An oily patch of protein with charges at its rim poses a double problem: a binder has to cover the nonpolar surface closely while leaving the charged groups with water or a suitable partner. The site here, on an aminotransferase class I/class II domain-containing protein from Gammaproteobacteria, mixes leucines, methionines and aromatic rings with arginines. All structures and binding effects described here, however reasonable they look, are computed and not measured.

Target sequence: MGVAFLHLTETQMPEMFAKPIHDLFGSRLLRLLLSNTQQTRDWIVSFMSAELPDVTTFLPEGTNQIWFDFSGLGLASNELKSLLTKQAKMALTPGTWFGEPNENFFRMNFAAPREQVQTSLQLLKAALDSRS

The starting design is a 73-residue minibinder that meets the target with two helices.

Starting sequence: SFRREMRKIEKQLIKQLRKLEKKLKKTDKKQDKNGDPDDDKKLNKLIDKVFKPLAKLQDLQDSYSYKKFLNAQ

Co-folded model of the target and the binder:
């Protein structure tokens, strides 16, 4: 129920930004930005599959948001939040902000500086490796 | 305030978009230098500077919406 509801109400790249960018700067600039976010998305998918397979990654088409379910890590909710914020220094949005009762669900905006996204996920991997 | 903070970040976003636009127009005029690694590196840096305020706007909007939800409880 919560996952299906989140999919229907997921934040796209907000029209409030995409439309003005197109109207003020043209379609080429917008396409450049969207192409860059897709390259970042492709890196995330490859990295999660190879390095963090216990995390379920949900990749909706046509959006700048990606959802993670961290349940497979077997961490307590407070332990997971501490790991994500303090060690990985990730600014993920908890799914509970959108009505998701599963506290292991988090959303990442990958329309962000690519190096920041990559560093955050690499730090998460390193933090998890140090625990085992 | 929320509206003041949003407007501040929007101005930063527009500034960075104009810089990226200027670089893109300059690159288009070079035509014979397609694939120049320095141009790609410079474009990627400018793209990151656009995404920084853009991500902040999304985060601010999400935070504001969540606070409104909590206050309506």
């Amino acid at each position: 129920m919560g996952v299906a509801f989140l999919h229907l109400t997921e934040t796209q790249m907000p029209e409030m930004f995409a439309k003005p960018i197109h109207d003020l700067f043209g379609s080429r600039l917008l396409r450049l930005l969207l192409s860059n976010t897709q390259q970042t998305r492709d890196w995330i998918v490859s990295f999660m599959s190879a390095e963090l397979p216990d995390v379920t990654t949900f990749l909706p088409e046509g959006t700048n948001q990606i959802w993670f379910d961290f349940s497979g890590l077997g961490l307590a909710s407070n332990e997971l939040k501490s790991l994500l914020t303090k060690q990985a220094k990730m600014a993920l949005t908890p799914g509970t902000w959108f009505g998701e009762p599963n506290e292991n669900f988090f959303r990442m905006n990958f329309a962000a500086p690519r190096e920041q996204v990559q560093t955050s996920l690499q730090l998460l991997k390193a933090a998890l490796d140090s625990r085992s | 305030s929320f509206r003041r903070e949003m407007r501040k970040i929007e101005k930063q976003l527009i500034k960075q978009l104009r810089k990226l636009e200027k670089k893109l127009k300059k690159t288009d005029k070079k035509q014979d230098k397609n694939g120049d690694p320095d141009d790609d590196k410079k474009l990627n840096k400018l793209i990151d500077k656009v995404f920084k305020p853009l991500a902040k706007l999304q985060d601010l909007q999400d935070s504001y919406s969540y606070k409104k939800f909590l206050n309506a409880q």

Each trial makes changes to the binder's running best, initially this design, and is compared with it.

What happens when I47A+L54A shortens two side chains on the binder's second helix? The design ranks far lower. I47 lies against target L32, L33 and N36, whereas alanine only grazes L33. L54 covers target M13 and F17, and its replacement finds no lasting partner. Lost nonpolar packing is the likely cause, and a new hydrogen bond from binder N44 to target N36 does not make up for it.

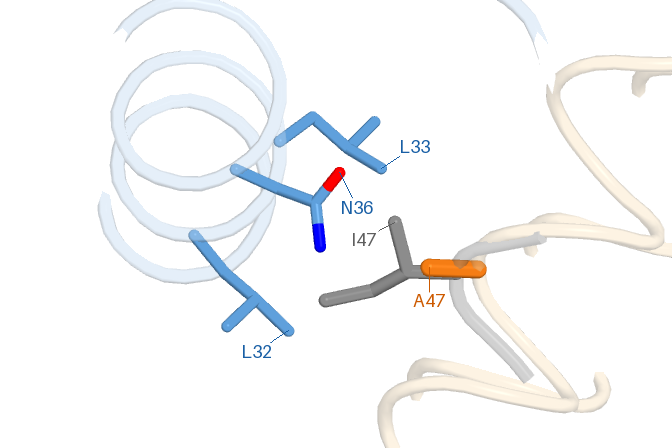
I47A beside target L32, L33 and N36, with the old side chain gray, the new one orange and target residues blue. These views use one predicted model apiece and draw its polar contacts as dashes; some don't hold up in repeat predictions, and the text doesn't count them.

How does L24I+D28E, on the first helix, compare? It brings a large predicted loss. Binder L24 rests on target L29 and L32, and binder D28 forms a salt bridge with target R28. Both changes keep the chemical class while altering shape or reach, but the variant cannot be placed reliably, so the new contacts are unknown.

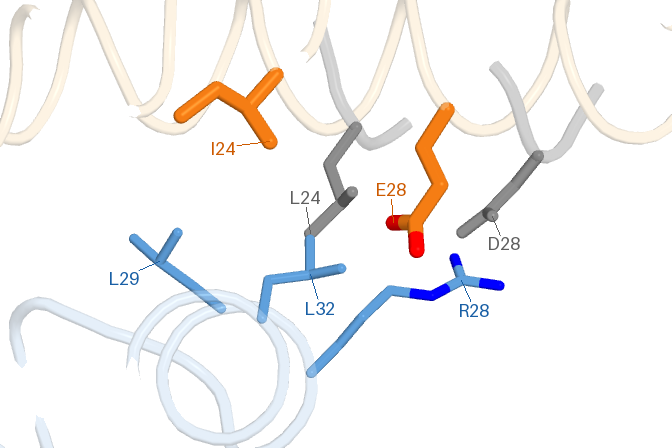
L24I+D28E with target R28, L29 and L32.

What if V50A+A55L shrinks one side chain of the second helix and enlarges another? Predicted binding is much weaker. V50 originally touches target L33, and A55 sits against target A112. The variant has no dependable docking arrangement. Leucine may crowd a tight space, or alanine may leave a gap.

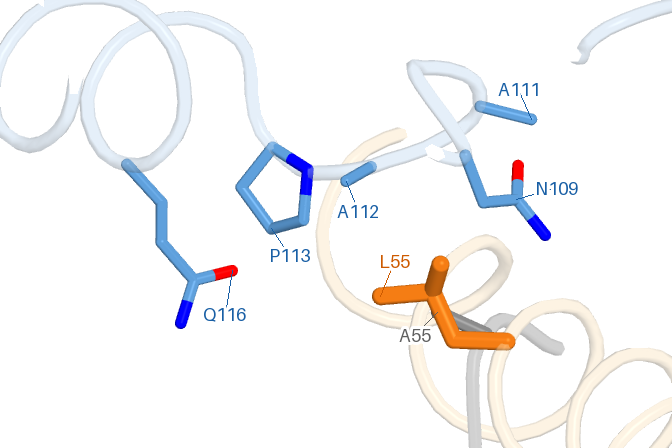
A55L near target N109, A111, A112 and P113.

What does K52A+Q58V do on the same helix? The pair is predicted to improve binding and becomes the running best. Binder position 52 only brushes target P113, before and after. Q58 skims several target residues, while valine settles against target M13 and N109. A compact nonpolar group may fit here better than a flexible amide, although the trial does not separate the changes.

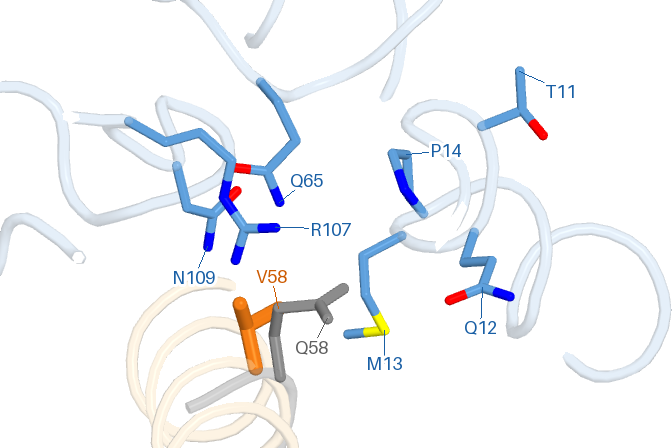
Q58V among target M13, P14, Q65 and N109.

With those changes kept, where does L54Y+S65N land? It ranks higher, and both changes carry forward. In the preceding design, L54 contacts only target F17, while tyrosine also reaches M13 and A111. Binder position 65 has no stable contact in either form. The wider reach may contribute, but the first helix adjusts too: binder L13 picks up target F17, and binder I14 loosens from target F25.

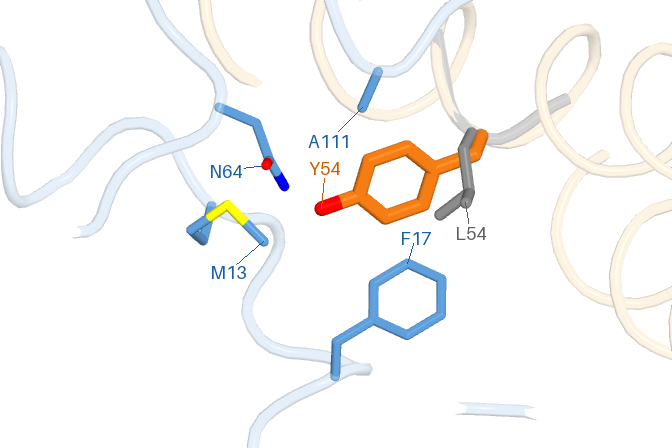
L54Y with target M13, F17, N64 and A111.

How does the first helix respond to R3D+L13F? The ranking is about the same, so the running best stays. Binder position 3 remains off the interface. Phenylalanine at 13 keeps leucine's contact with target F17 and adds target I21, which shows that extra contact need not bring a predicted gain.

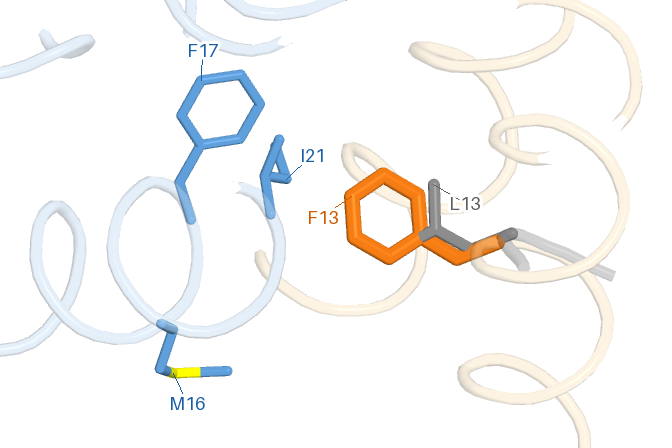
L13F beside target M16, F17 and I21.

What comes of E10R+L57M, with a change in each helix? Predicted binding is essentially unchanged, and neither is kept. E10 has a glancing contact with target M16 that arginine loses. L57 lies across target P14, M16 and F17, while methionine holds none of them steadily. The contacts do not explain why this costs so little.

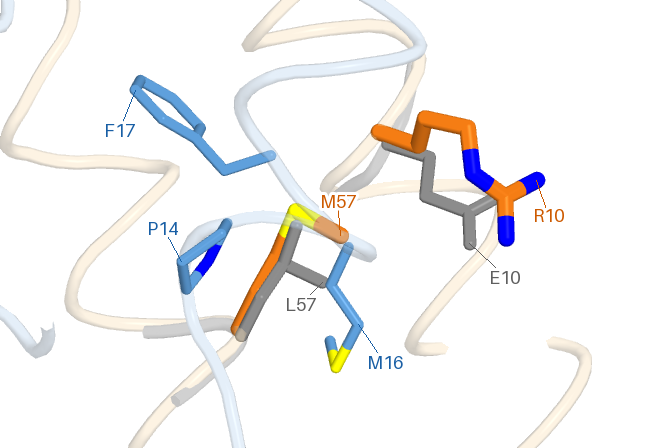
E10R+L57M near target P14, M16 and F17.

Where does I14Y+K41A leave the design? It comes out level with the running best and is set aside. Binder I14 hardly reaches target F25, whereas tyrosine leans on target L24 and F25. Binder position 41 has no regular partner either way. Added coverage at this end of the patch seems to matter little.

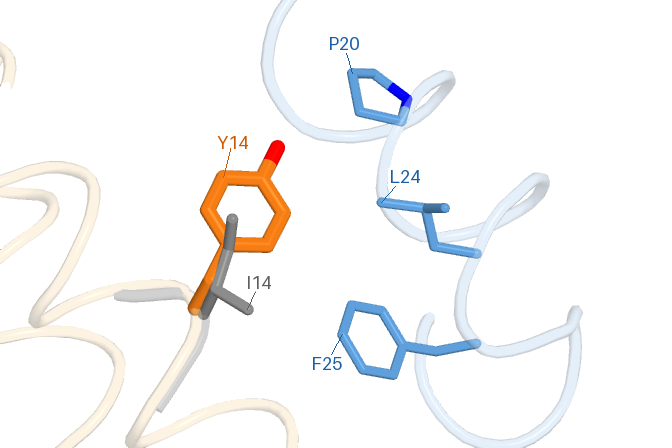
I14Y with target P20, L24 and F25.

What follows when D48Y+V58Y puts two more rings on the second helix? The result is a large predicted loss. Y48 keeps aspartate's contact with target P113 and adds A112. Y58 gives up valine's packing on target N109 and merely skims T9, N64 and Q65. Binder F51 also loses target L33 and P113, suggesting that the added bulk disturbs how the helix sits.

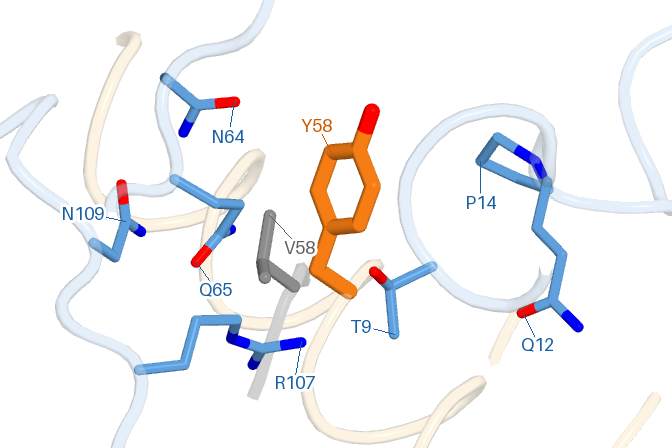
V58Y among target T9, N64, Q65 and N109.

How does I14Y fare in another pairing, I14Y+L24H? This design comes out behind in the prediction. Y14 again reaches target L24 and F25. Histidine at binder position 24 retains target R28 and L32 but loses leucine's contact with L29. Since I14Y was tolerated earlier, suspicion falls on placing the more polar histidine against the target's leucines.

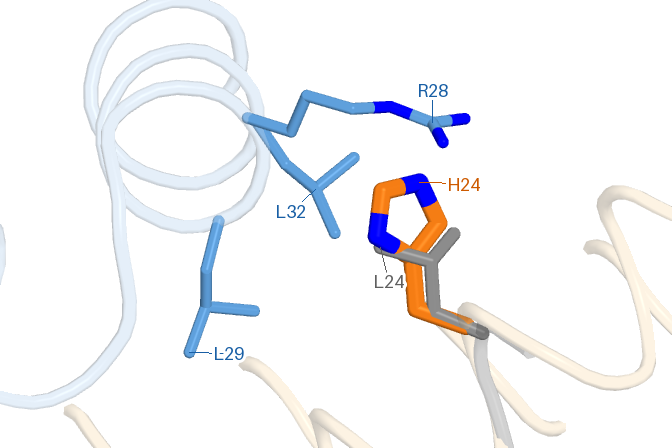
Binder L24H beside target R28, L29 and L32.

What is the effect of L17A+L57M? The ranking hardly moves, and the running best stands. Alanine at 17 still touches target F25 but no longer L29, and methionine at 57 keeps target M16 while releasing P14 and F17. Binder I14 now rests on target L24 and F25, which may compensate.

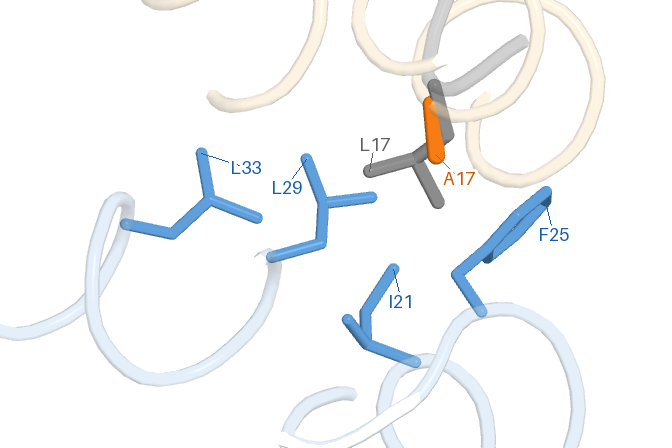
L17A with target I21, F25, L29 and L33.

How does D48E+Y66K play out on the second helix? It is predicted to impair binding severely. Position 48 still meets target P113 and position 66 still meets target W97, though lysine cannot offer tyrosine's flat aromatic face. Elsewhere, binder V50, Y54 and A55 lose target L33, M13 and A112, respectively. Either change could be unsettling the middle of the helix.

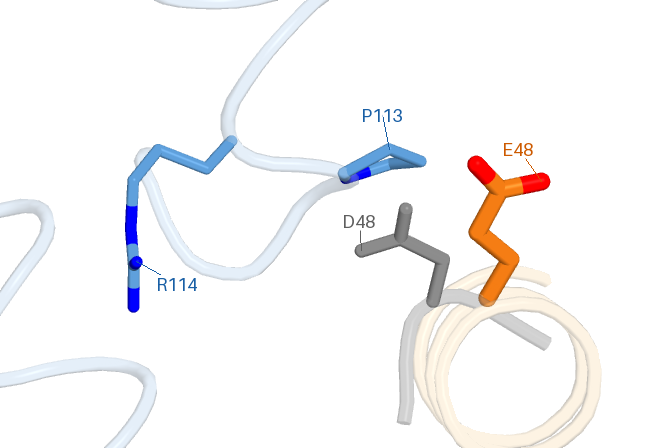
D48E near target P113 and R114.

What if F51L+Y54I trades two rings for aliphatic side chains? Predicted binding is about as strong as before, and the pair is not adopted. Leucine keeps target T37, A111 and A112 but gives up L33, N36 and P113. Isoleucine retains only target F17, which binder V58 now also touches. Nonpolar character may count for more here than aromaticity.

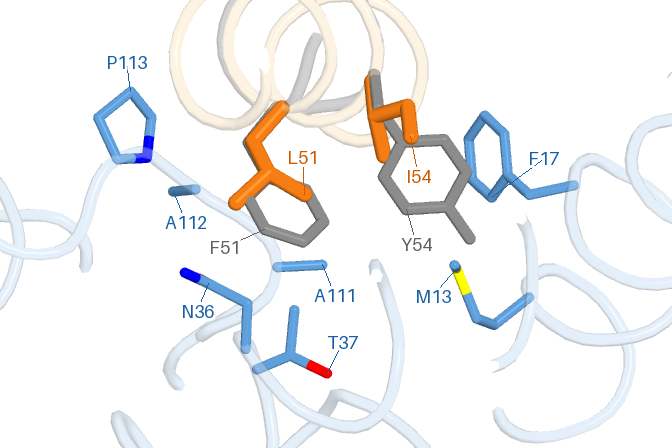
F51L+Y54I with target M13, F17, T37, A111 and A112.

What happens when E10K+D48R reverses two charges? The design falls far behind in the prediction. K10 loses a faint contact with target M16. R48 stays on target P113 and forms a salt bridge with target E115, but binder A55 and V58 part from target A112 and N109. A positive charge at 10 was tolerated before, so D48R is the likelier cause despite its new bridge.

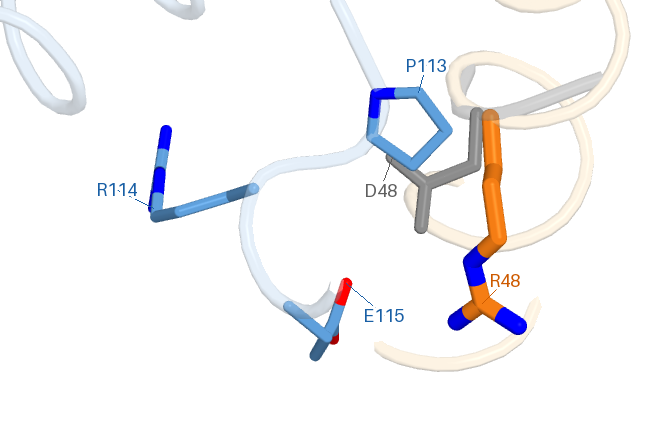
D48R beside target P113, R114 and E115.

Where does Q12E+F51L rank? It roughly ties with the running best, which is retained. Binder position 12 has no sustained contact as either residue. Leucine at 51 again keeps target T37, A111 and A112, and binder A52 moves against target P113, perhaps covering some of what the ring vacates.

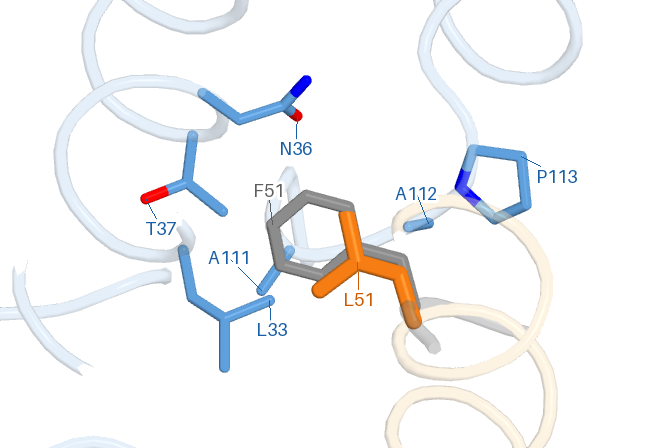
F51L among target L33, N36, T37, A111, A112 and P113.

How do two serines, Y54S+D62S, affect the second helix? The design ranks lower. S54 only grazes target F17, where tyrosine covers M13, F17 and A111. S62 keeps target W97 but loses F98, and a hydrogen bond replaces aspartate's salt bridge with target R107. The binder also shifts on the target. Reduced packing, the missing charge pair or both could account for the predicted loss.

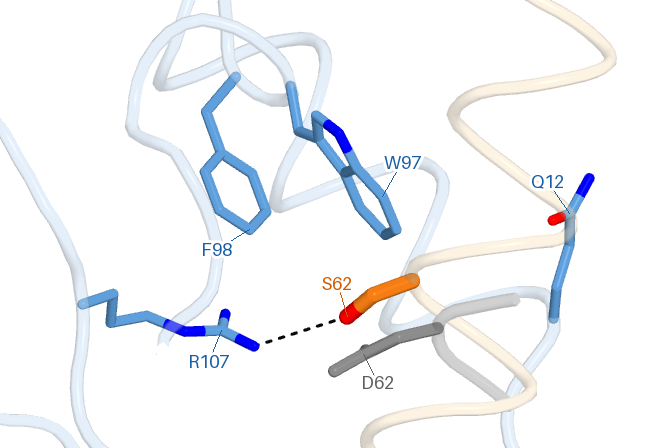
D62S with target Q12, W97, F98 and R107.

And what of L17M+F51D? Predicted binding is far weaker. Binder L17 normally meets target F25 and L29, and F51 nestles between target L33 and the loop from A111 to P113. No trustworthy placement emerges for the variant. As position 17 has tolerated alanine, the likelier problem is the cost of burying aspartate's charge in a largely nonpolar hollow.

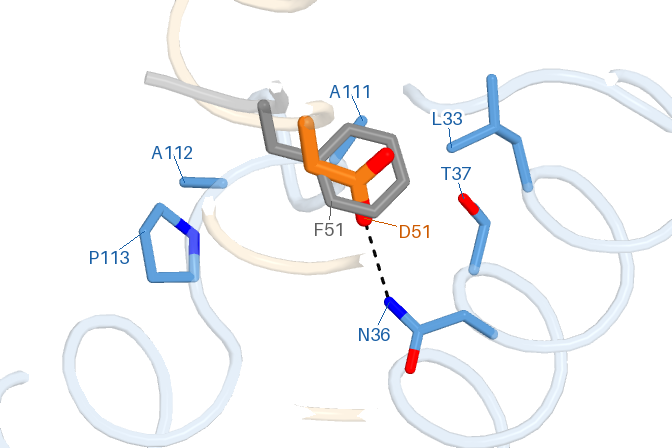
F51D near target L33, N36, T37, A111, A112 and P113.

What does E21G+F51L bring? There is no clear predicted gain or loss, and the running best holds. Binder E21 rests on target F25, while glycine only brushes target L29. Leucine at 51 once more keeps target T37, A111 and A112, with binder A52 reaching target P113. The glutamate's contact appears dispensable in this setting.

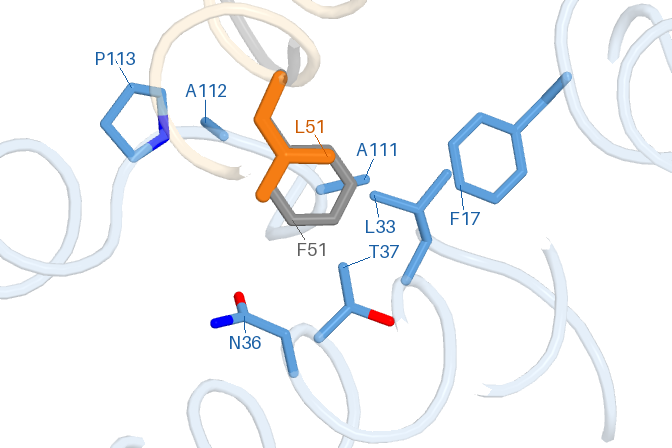
F51L with target F17, L33, T37, A111, A112 and P113.

Where does I14A+F51N place the design? It ranks far lower. Binder I14 has only a faint contact with target F25 to lose, whereas F51 spans target L33, N36, T37 and the A111 to P113 loop. The variant's position on the target is too uncertain to read new contacts. Taken with the leucine and aspartate results, this suggests that even an uncharged polar group suits position 51 poorly.

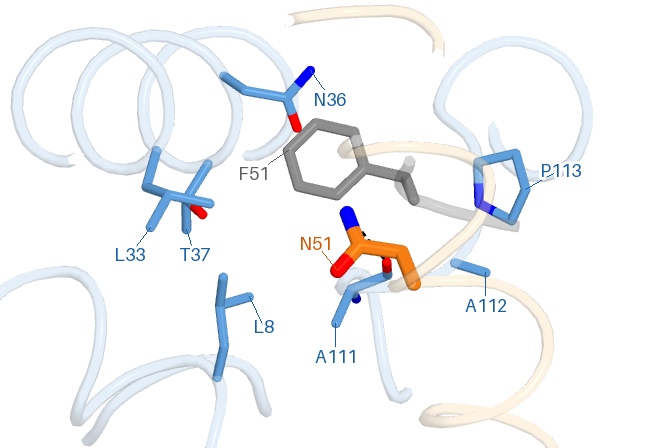
F51N beside target L33, N36, T37, A111, A112 and P113.

The best design overall carries K52A+L54Y+Q58V+S65N. It ranks far higher than the starting design, and its interface is predicted with confidence.

Final sequence: SFRREMRKIEKQLIKQLRKLEKKLKKTDKKQDKNGDPDDDKKLNKLIDKVFAPYAKLVDLQDSYNYKKFLNAQ

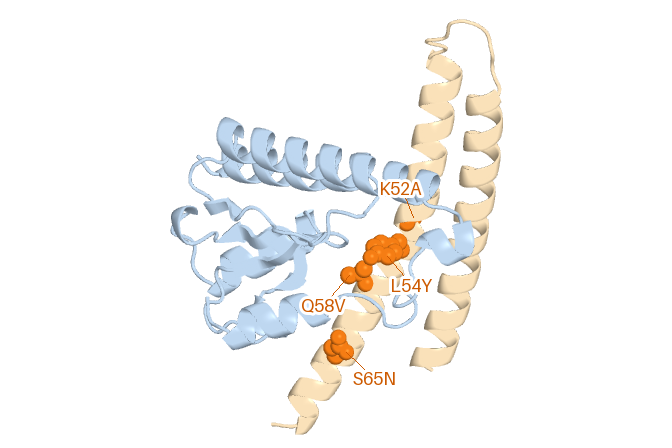
The whole final complex, with the target pale blue, the binder pale orange and the side chains that differ from the start as orange spheres.

The predictions favor a binder whose second helix lays a nonpolar face across the site. Position 51 takes phenylalanine or leucine against target T37, A111 and A112, and position 54 takes a sizeable, mostly nonpolar side chain, such as tyrosine or isoleucine, over target F17. Around them, the favored design has I47 and V50 on target L33, a small A55 against target A112 and a compact V58 by target N109. On the first helix, binder L20 and L24 cover target L29 and L32. At the rim, binder D28 and D62 pair with target R28 and R107, binder D48 sits by target P113, and binder Y66 rests on target W97.

Because the changes come in pairs, the case for any one position is an inference. Still, the predictions argue against polar or charged groups at binder position 51, very small side chains at 47 and 54, added bulk at 48, 55 and 58, and replacing leucine at 24. Larger rings at binder positions 13 and 14 add contact without a predicted gain, so a close fit in the middle of the patch appears to matter more than wider coverage at its edge.